Engineer: The target is a DUF3052 domain-containing protein from unclassified Acidobacteriota.

Its sequence is: MKTPVARKLGMNPGMRALIIAPPPGYLKLLAPMPDGLTVSSRADGTYPFVQIFATRLGEISTFAKKLPKHAAPNALVWISYPKKTSKVEGELSRDVIREAMKGTGWRAVSIVAIDEVWSALRFRPTAPVGSRLRRSPR

The starting antibody Fv, numbered sequentially along each chain, is: VH: QVQLVQSGAEVKKPGASVKVSCKAFGYTFTFERIHWVRQAPGQGLEWVGWISIFLDFTNYAQKFQGRVTMTRDTSISTAYMELSRLRSDDTAVYYCAREDRLKRSLDIWGQGTMVTVSS VL: DIQMTQSPSSVSASVGDRVTIACRASESVGKYLNWYQQRPGKAPQLLIYAASSLQSGVPSRFSGSGSGTDFTLTINSLQPEDFATYYCQQSKSDPVTFGGGTKLEIK

This is the structural model for those sequences.
């Protein structure tokens, strides 16, 4: 029995999930979804679950700048990227993404596989919200 | 299935502006870039720029900087390209095309919009 | 900017022939090289992406090869419907640039 992808990502019943730029078929891959979980592709508030699918380095920088506005306290934050074992040549990897996120106030904490093409890297705040100033920007 | 449908042909005078639309069909949940590419009569393909649906920003070829504006209305799945201060050498067919993010290729093209600039 | 030089500018060939079209980049584009077919009066259509990968629905007589700066599109058994102009395009970096095109005429 494979662990469902939604479970690997920590999706829970009733969550509002912000999922940015998912590949075709991603929502079908997540099925069966947790009861009452909703998905938004437009950032119109704060969310307990935020995920982006990225293929280019500049998308990481832009995502990081927008996170404080849209990630709820203790939000699950995922950056998804193409695996190096996929057929598609890509500029992103775990190490590249971790390096690009340095100094943004977010740190990598775990990785899961989504499918044959995509991996997801989880981020958490470097310091708790409101406990002290963020690390220096890059 | 996925289809890009562009607005109709335009005839303009030098100095005017034109706004071309590109409506996506069969396409509700992806944020691929939309590129604009033009082709003057009897000539090759020339890149104008792209708009990132996800990142809400653009990148234009240097020769069009200051004259082109690309926008998007997500509520109607439509991209726009506006070109101002038109001149006769802007006469071309203007295509919109979707970038497949994994392939880094323009996999779906609109039918093209002829823009004719003449006195 | 990465310049794309495509050759020949035109070629005439017979049905059943093998045709090869070359594309050269002024600096390495890795495998970020695409090929498009444009029939007269129509929009371009993607044939090959990532230098050598066939787009869905494209006949297997089309193939692409190369990496870095030198790339080739090959048609192994030319058919009447292959009469078109072919463009290479690099997608490594902005500005996106195209080759000048190769017009394929079938005799």

Analyst: All structures here are computer models, and every effect on binding is predicted from them rather than measured.

Engineer: The first variant is H:Phe31Ser/H:Leu102Tyr, with H: and L: marking the binder's heavy and light chains and target residues unprefixed. H:Phe31 rests against Ile20, Ala21, Pro22 and Ser41, and H:Leu102 against Pro82, Val117 and Trp118. What happens?

Analyst: It is a poorer predicted binder than its parent, the starting design. It has no reliable pose, so its contacts are unknown. Both mutations alter nonpolar contacts, and either could be responsible.

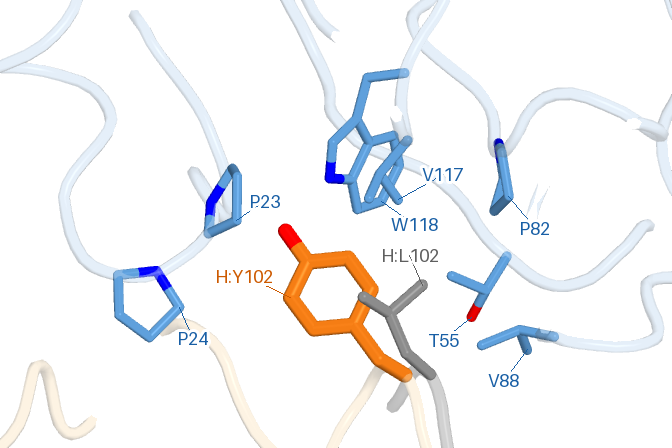
H:Leu102Tyr is overlaid on the parent's pose near Pro82, Val117 and Trp118, with the old side chain gray, the new one orange and target residues blue. Each close-up shows one of several predicted models, with close polar atoms joined by dashes; only those that persist from model to model count as bonds in the text.

Engineer: What about H:Leu102Ala alone, shortening that CDR-H3 side chain?

Analyst: This too is a poorer predicted binder, with no dependable placement. Alanine probably cannot reach across the hydrophobic patch that leucine covers.

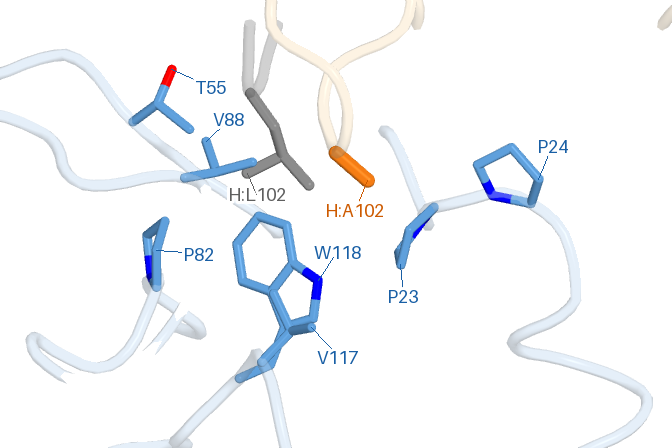
H:Leu102Ala is shown with Pro82, Val117 and Trp118.

Engineer: H:Phe31Glu/H:Arg33Lys changes CDR-H1, where the phenylalanine meets the surface around Ala21 and the arginine lies against the similarly charged Arg56. How does it fare?

Analyst: The pair makes a poorer predicted binder, and its pose is uncertain. Glutamate may be costly to bury on a largely nonpolar surface, while lysine keeps the positive charge, but their effects cannot be separated.

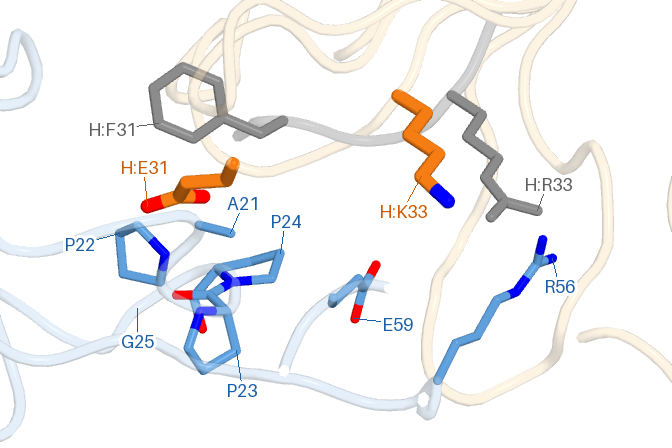
H:Phe31Glu/H:Arg33Lys appears beside Ala21, Pro22, Arg56 and Glu59.

Engineer: And H:Phe31Leu, replacing the ring beside Ile20, Ala21, Pro22 and Ser41 with a smaller hydrophobic group?

Analyst: It is a comparable predicted binder, so the parent stays. Leucine only grazes Ala21, while H:Arg33 gains a salt bridge to Glu59 and L:Tyr32 a hydrogen bond to the Glu91 backbone. Either those compensate, or the ring contributes little.

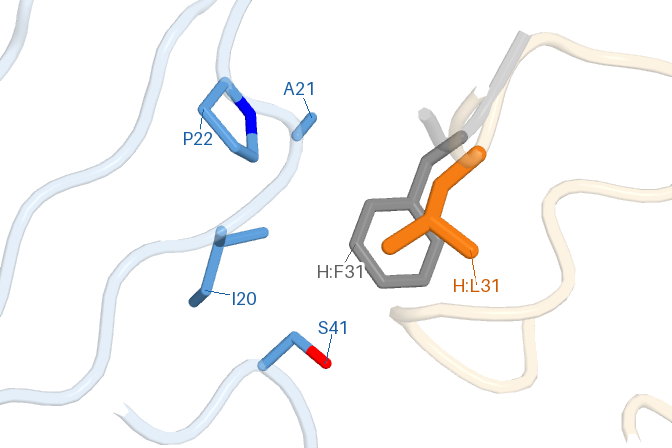
H:Phe31Leu is shown with Ile20, Ala21, Pro22 and Ser41.

Engineer: In CDR-L1, L:Lys31 makes only glancing contact with Glu89. What does L:Lys31Asn do?

Analyst: It gives a better predicted binder and becomes the parent. Asparagine hydrogen-bonds to the backbone of Lys87 and Glu89. A short amide seems to suit this loop's exposed backbone better than a long, flexible lysine, despite lysine's attractive charge.

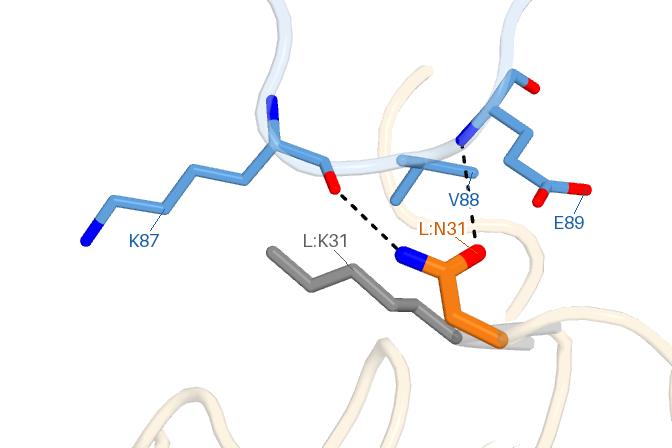
L:Lys31Asn sits beside Lys87, Val88 and Glu89.

Engineer: Over in CDR-H2, H:Phe54 leans on Ile20. How does H:Phe54Lys compare?

Analyst: The result is a far poorer predicted binder, for which no trustworthy pose emerges. The likely cost is replacing a hydrophobic contact with a charged group that prefers water.

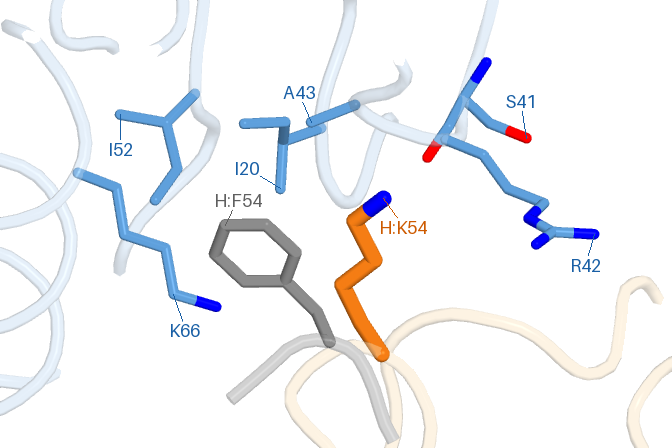
H:Phe54Lys is overlaid on the parent's pose near Ile20, Ser41 and Arg42.

Engineer: Consider L:Gly30Ser/L:Asn31Lys/L:Tyr32Phe. The glycine brushes Glu89, the asparagine bonds to the loop backbone, and the tyrosine contacts Val88 and Glu89, hydrogen-bonding to the latter's backbone. What follows?

Analyst: That variant is a poorer predicted binder. Serine hydrogen-bonds to Glu89, lysine lies against it, and phenylalanine touches Glu89 and Gly90. However, the backbone bonds from L:Asn31 and L:Tyr32 are gone, which plausibly outweighs the additions.

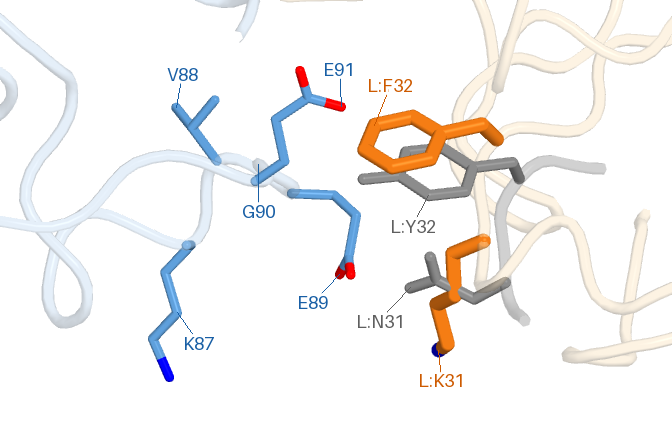
L:Asn31Lys/L:Tyr32Phe is shown along the target loop from Lys87 to Glu91.

Engineer: What of H:Arg33Lys/L:Asn31Lys, changing the arginine beside Arg56 and the asparagine bonded to Lys87 and Glu89?

Analyst: Against the parent, it is a poorer predicted binder. The pose shifts, and H:Lys33 forms a salt bridge with Glu59 but remains near Arg56. L:Lys31 hardly reaches Glu89. Undoing the favorable asparagine mutation probably explains at least part of the decline.

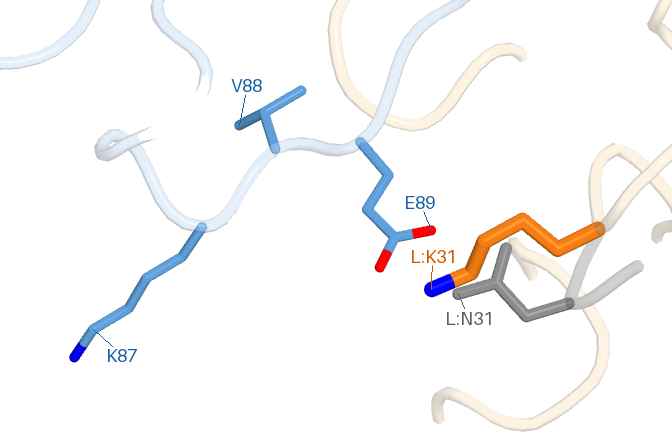
L:Asn31Lys appears with Lys87, Val88 and Glu89.

Engineer: Next is H:Arg33Ser/H:Leu55Ile/L:Tyr32His. The arginine touches Arg56, the leucine Glu59 and Thr62, and the tyrosine Val88 and Glu89. Where does it land?

Analyst: As a predicted binder it is about level with the parent, which is retained. Serine skims Glu59, and histidine keeps the Glu89 backbone bond. Isoleucine contacts Ile52, Thr62 and Phe63, with its backbone hydrogen-bonded to Lys66. Relief from repulsion at Arg56 may be offset by costs elsewhere.

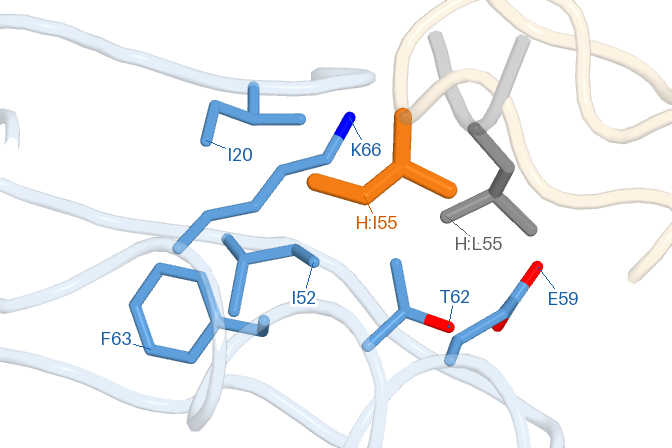
H:Leu55Ile is shown among Ile52, Glu59, Thr62, Phe63 and Lys66.

Engineer: In H:Glu32Tyr/H:Arg33Tyr/H:Phe57Thr, only the arginine starts with a steady target contact, again Arg56. How does this combination do?

Analyst: It is a far better predicted binder, and all three mutations carry forward. H:Tyr33 lies against Arg56 and Glu59 and hydrogen-bonds to Glu59. H:Tyr32 just brushes Pro24, as H:Thr57 does Thr62. Nearby, H:Phe31 trades Ile20 for Pro23 and Trp118. Replacing repulsion with a neutral, hydrogen-bonding ring is an appealing explanation, though this variant isolates none of the mutations.

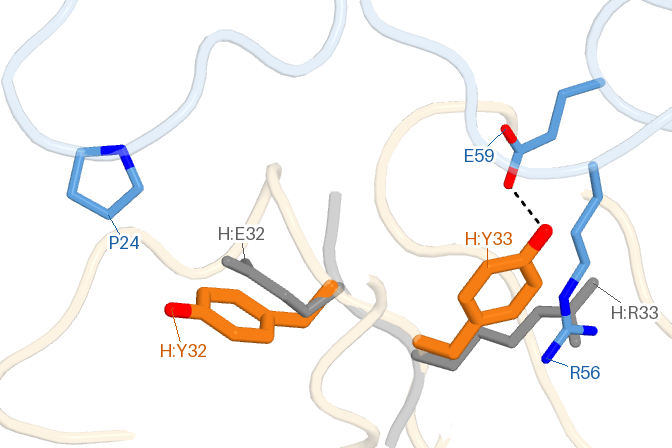
H:Glu32Tyr/H:Arg33Tyr is shown with Pro24, Arg56 and Glu59.

Engineer: Suppose that ring on Arg56 and Glu59 is enlarged, with H:Tyr33Trp?

Analyst: Then the design is a far poorer predicted binder. Tryptophan still touches both residues, but the hydrogen bond to Glu59 disappears. This suggests that tyrosine's hydroxyl and fit matter, and that aromatic surface alone is insufficient.

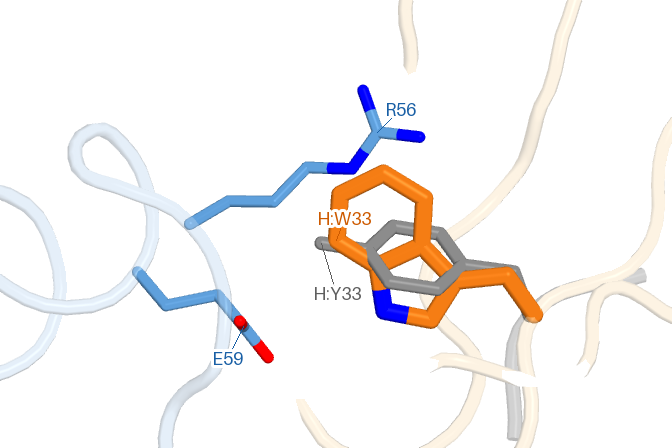
H:Tyr33Trp appears beside Arg56 and Glu59.

Engineer: How about H:Leu102Trp, at the leucine covering Pro82, Val117 and Trp118?

Analyst: A much poorer predicted binder results. Tryptophan keeps Trp118 but leaves Pro82 and Val117 for Pro23 and Pro24, while H:Phe31 loses Pro23 and Trp118. It appears too bulky for leucine's place. Together with the alanine result, that points to a preference for intermediate size.

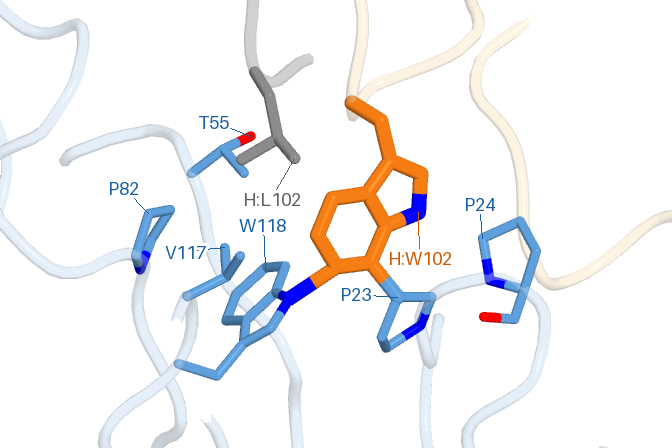
H:Leu102Trp is shown among Pro23, Pro24, Pro82, Val117 and Trp118.

Engineer: In the current parent, H:Phe54 contacts Ile20, Ala21 and Glu59. What does H:Phe54Lys do in this setting?

Analyst: Once again it makes a far poorer predicted binder. Lysine touches Ala21 and hydrogen-bonds to the Ser41 backbone, but loses Ile20 and Glu59, and neighboring H:Leu55 comes off Thr62. The polar bond apparently cannot replace the ring's packing.

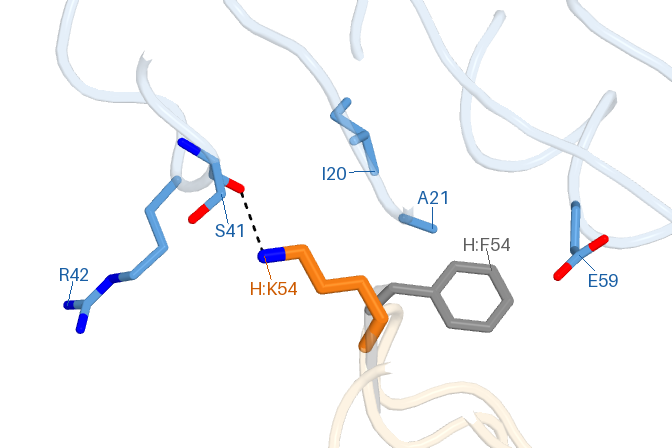
H:Phe54Lys is shown with Ile20, Ala21, Ser41 and Glu59.

Engineer: H:Tyr33Asp/H:Phe54Leu changes both the ring on Arg56 and Glu59 and the ring on Ile20, Ala21 and Glu59. What is the prediction?

Analyst: It comes out a poorer predicted binder. The pose moves, leaving leucine against Leu18, Ile20 and Arg42. Aspartate might be expected to pair with Arg56, yet it finds no stable partner. Losing the tyrosine's contacts probably hurts, although the leucine may share the blame.

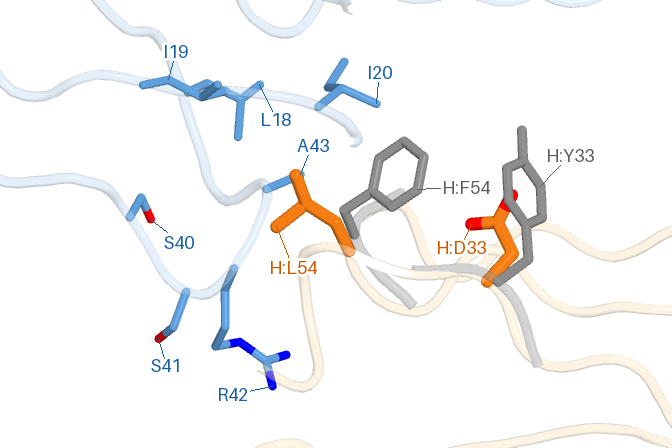
H:Tyr33Asp/H:Phe54Leu is shown near Leu18, Ile20 and Arg42, with the parent overlaid on the variant's pose.

Engineer: What about H:Leu55Ile by itself, where leucine rests on the target helix at Glu59 and Thr62?

Analyst: Alone, it yields a poorer predicted binder. Isoleucine keeps Thr62, exchanges Glu59 for Ile52, and makes a hydrogen bond from its backbone to Lys66. Those contacts do not clearly explain the decline.

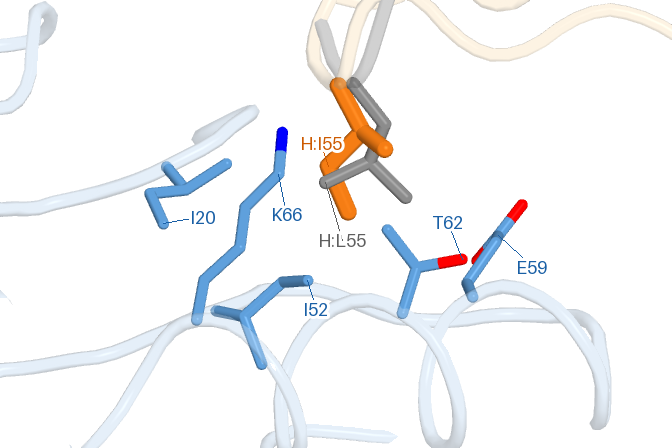
H:Leu55Ile appears with Ile52, Glu59, Thr62 and Lys66.

Engineer: In CDR-H3, H:Arg101 hydrogen-bonds to the Phe53 backbone, touches Thr55 and forms a salt bridge with Glu59. How does H:Arg101Glu fare?

Analyst: It is a far poorer predicted binder and cannot be placed with confidence. Glutamate's side chain cannot donate that hydrogen bond, and it would probably repel Glu59.

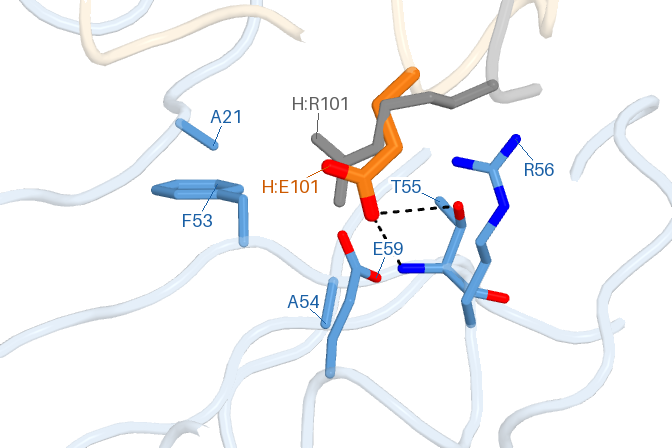
H:Arg101Glu is shown with Ala21, Phe53, Thr55 and Glu59.

Engineer: And H:Phe31Ser/H:Lys103Ser? The phenylalanine now spans Ala21, Pro22, Pro23, Pro24 and Trp118, while the lysine scarcely meets Val88.

Analyst: This is a better predicted binder, and both mutations are kept. H:Ser31 touches Ala21 and hydrogen-bonds to the Pro22 backbone, and H:Arg101 regains a bond to the Ala21 backbone that it had at the start. H:Ser103 still only grazes Val88. The backbone bonds may more than repay the lost ring, but removing the lysine could also contribute. H:Phe31Ser appeared in the first variant too, so that decline may reflect H:Leu102Tyr or the different parent.

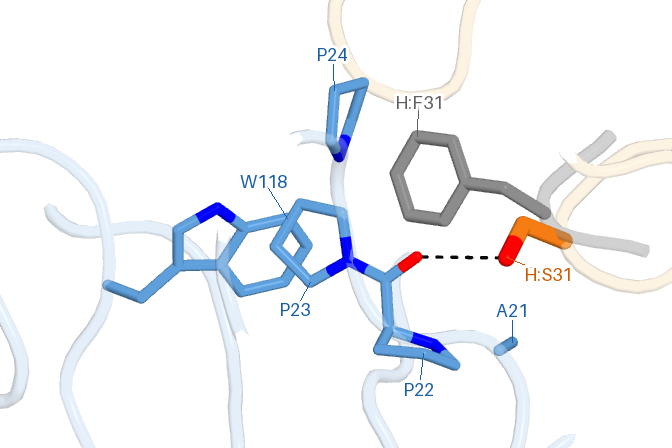
H:Phe31Ser is shown with Ala21, Pro22, Pro23, Pro24 and Trp118.

Engineer: Which design is best overall?

Analyst: That last variant, a far better predicted binder than the start, with a confidently modelled interface. It carries H:Phe31Ser/H:Glu32Tyr/H:Arg33Tyr/H:Phe57Thr/H:Lys103Ser/L:Lys31Asn.

Its sequence is: VH: QVQLVQSGAEVKKPGASVKVSCKAFGYTFTSYYIHWVRQAPGQGLEWVGWISIFLDTTNYAQKFQGRVTMTRDTSISTAYMELSRLRSDDTAVYYCAREDRLSRSLDIWGQGTMVTVSS VL: DIQMTQSPSSVSASVGDRVTIACRASESVGNYLNWYQQRPGKAPQLLIYAASSLQSGVPSRFSGSGSGTDFTLTINSLQPEDFATYYCQQSKSDPVTFGGGTKLEIK

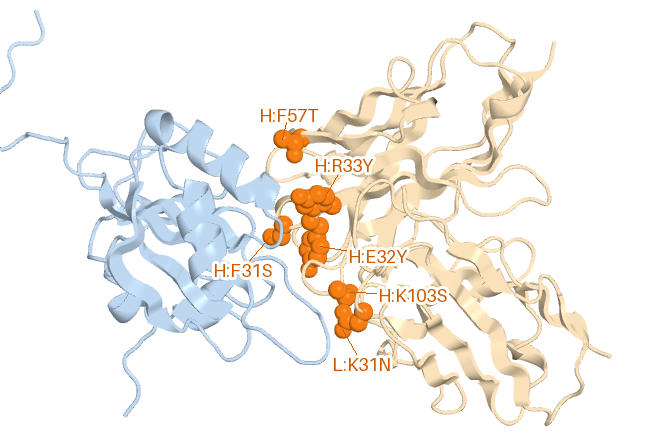
The final complex is shown with the target pale blue, the binder pale orange and side chains that differ from the start as orange spheres.

Engineer: So what does this target want from a binder?

Analyst: Around Arg56 and Glu59, the predictions favor H:Tyr33, a neutral ring with a hydrogen-bonding hydroxyl, and H:Arg101, a positive side chain reaching both Glu59 and the target backbone. On the hydrophobic patches they favor an aromatic H:Phe54 against Ile20 and a medium-sized H:Leu102 against Pro82, Val117 and Trp118, with H:Leu55 preferred to isoleucine on the helix.

Along the target's loops, they favor side chains that hydrogen-bond to backbone: L:Asn31 and, less directly tested, L:Tyr32 and H:Ser31, the latter in company with H:Ser103. The modelled interface also includes salt bridges from H:Glu99 to Arg56 and H:Arg104 to Glu91, and a hydrogen bond from H:Thr74 to Arg42, though no variant probes them.

The predictions most strongly disfavor lysine in place of H:Phe54, glutamate in place of H:Arg101, and tryptophan in place of H:Tyr33 or H:Leu102. They also argue against shrinking H:Leu102 to alanine or giving up the light chain's backbone bonds around Glu89.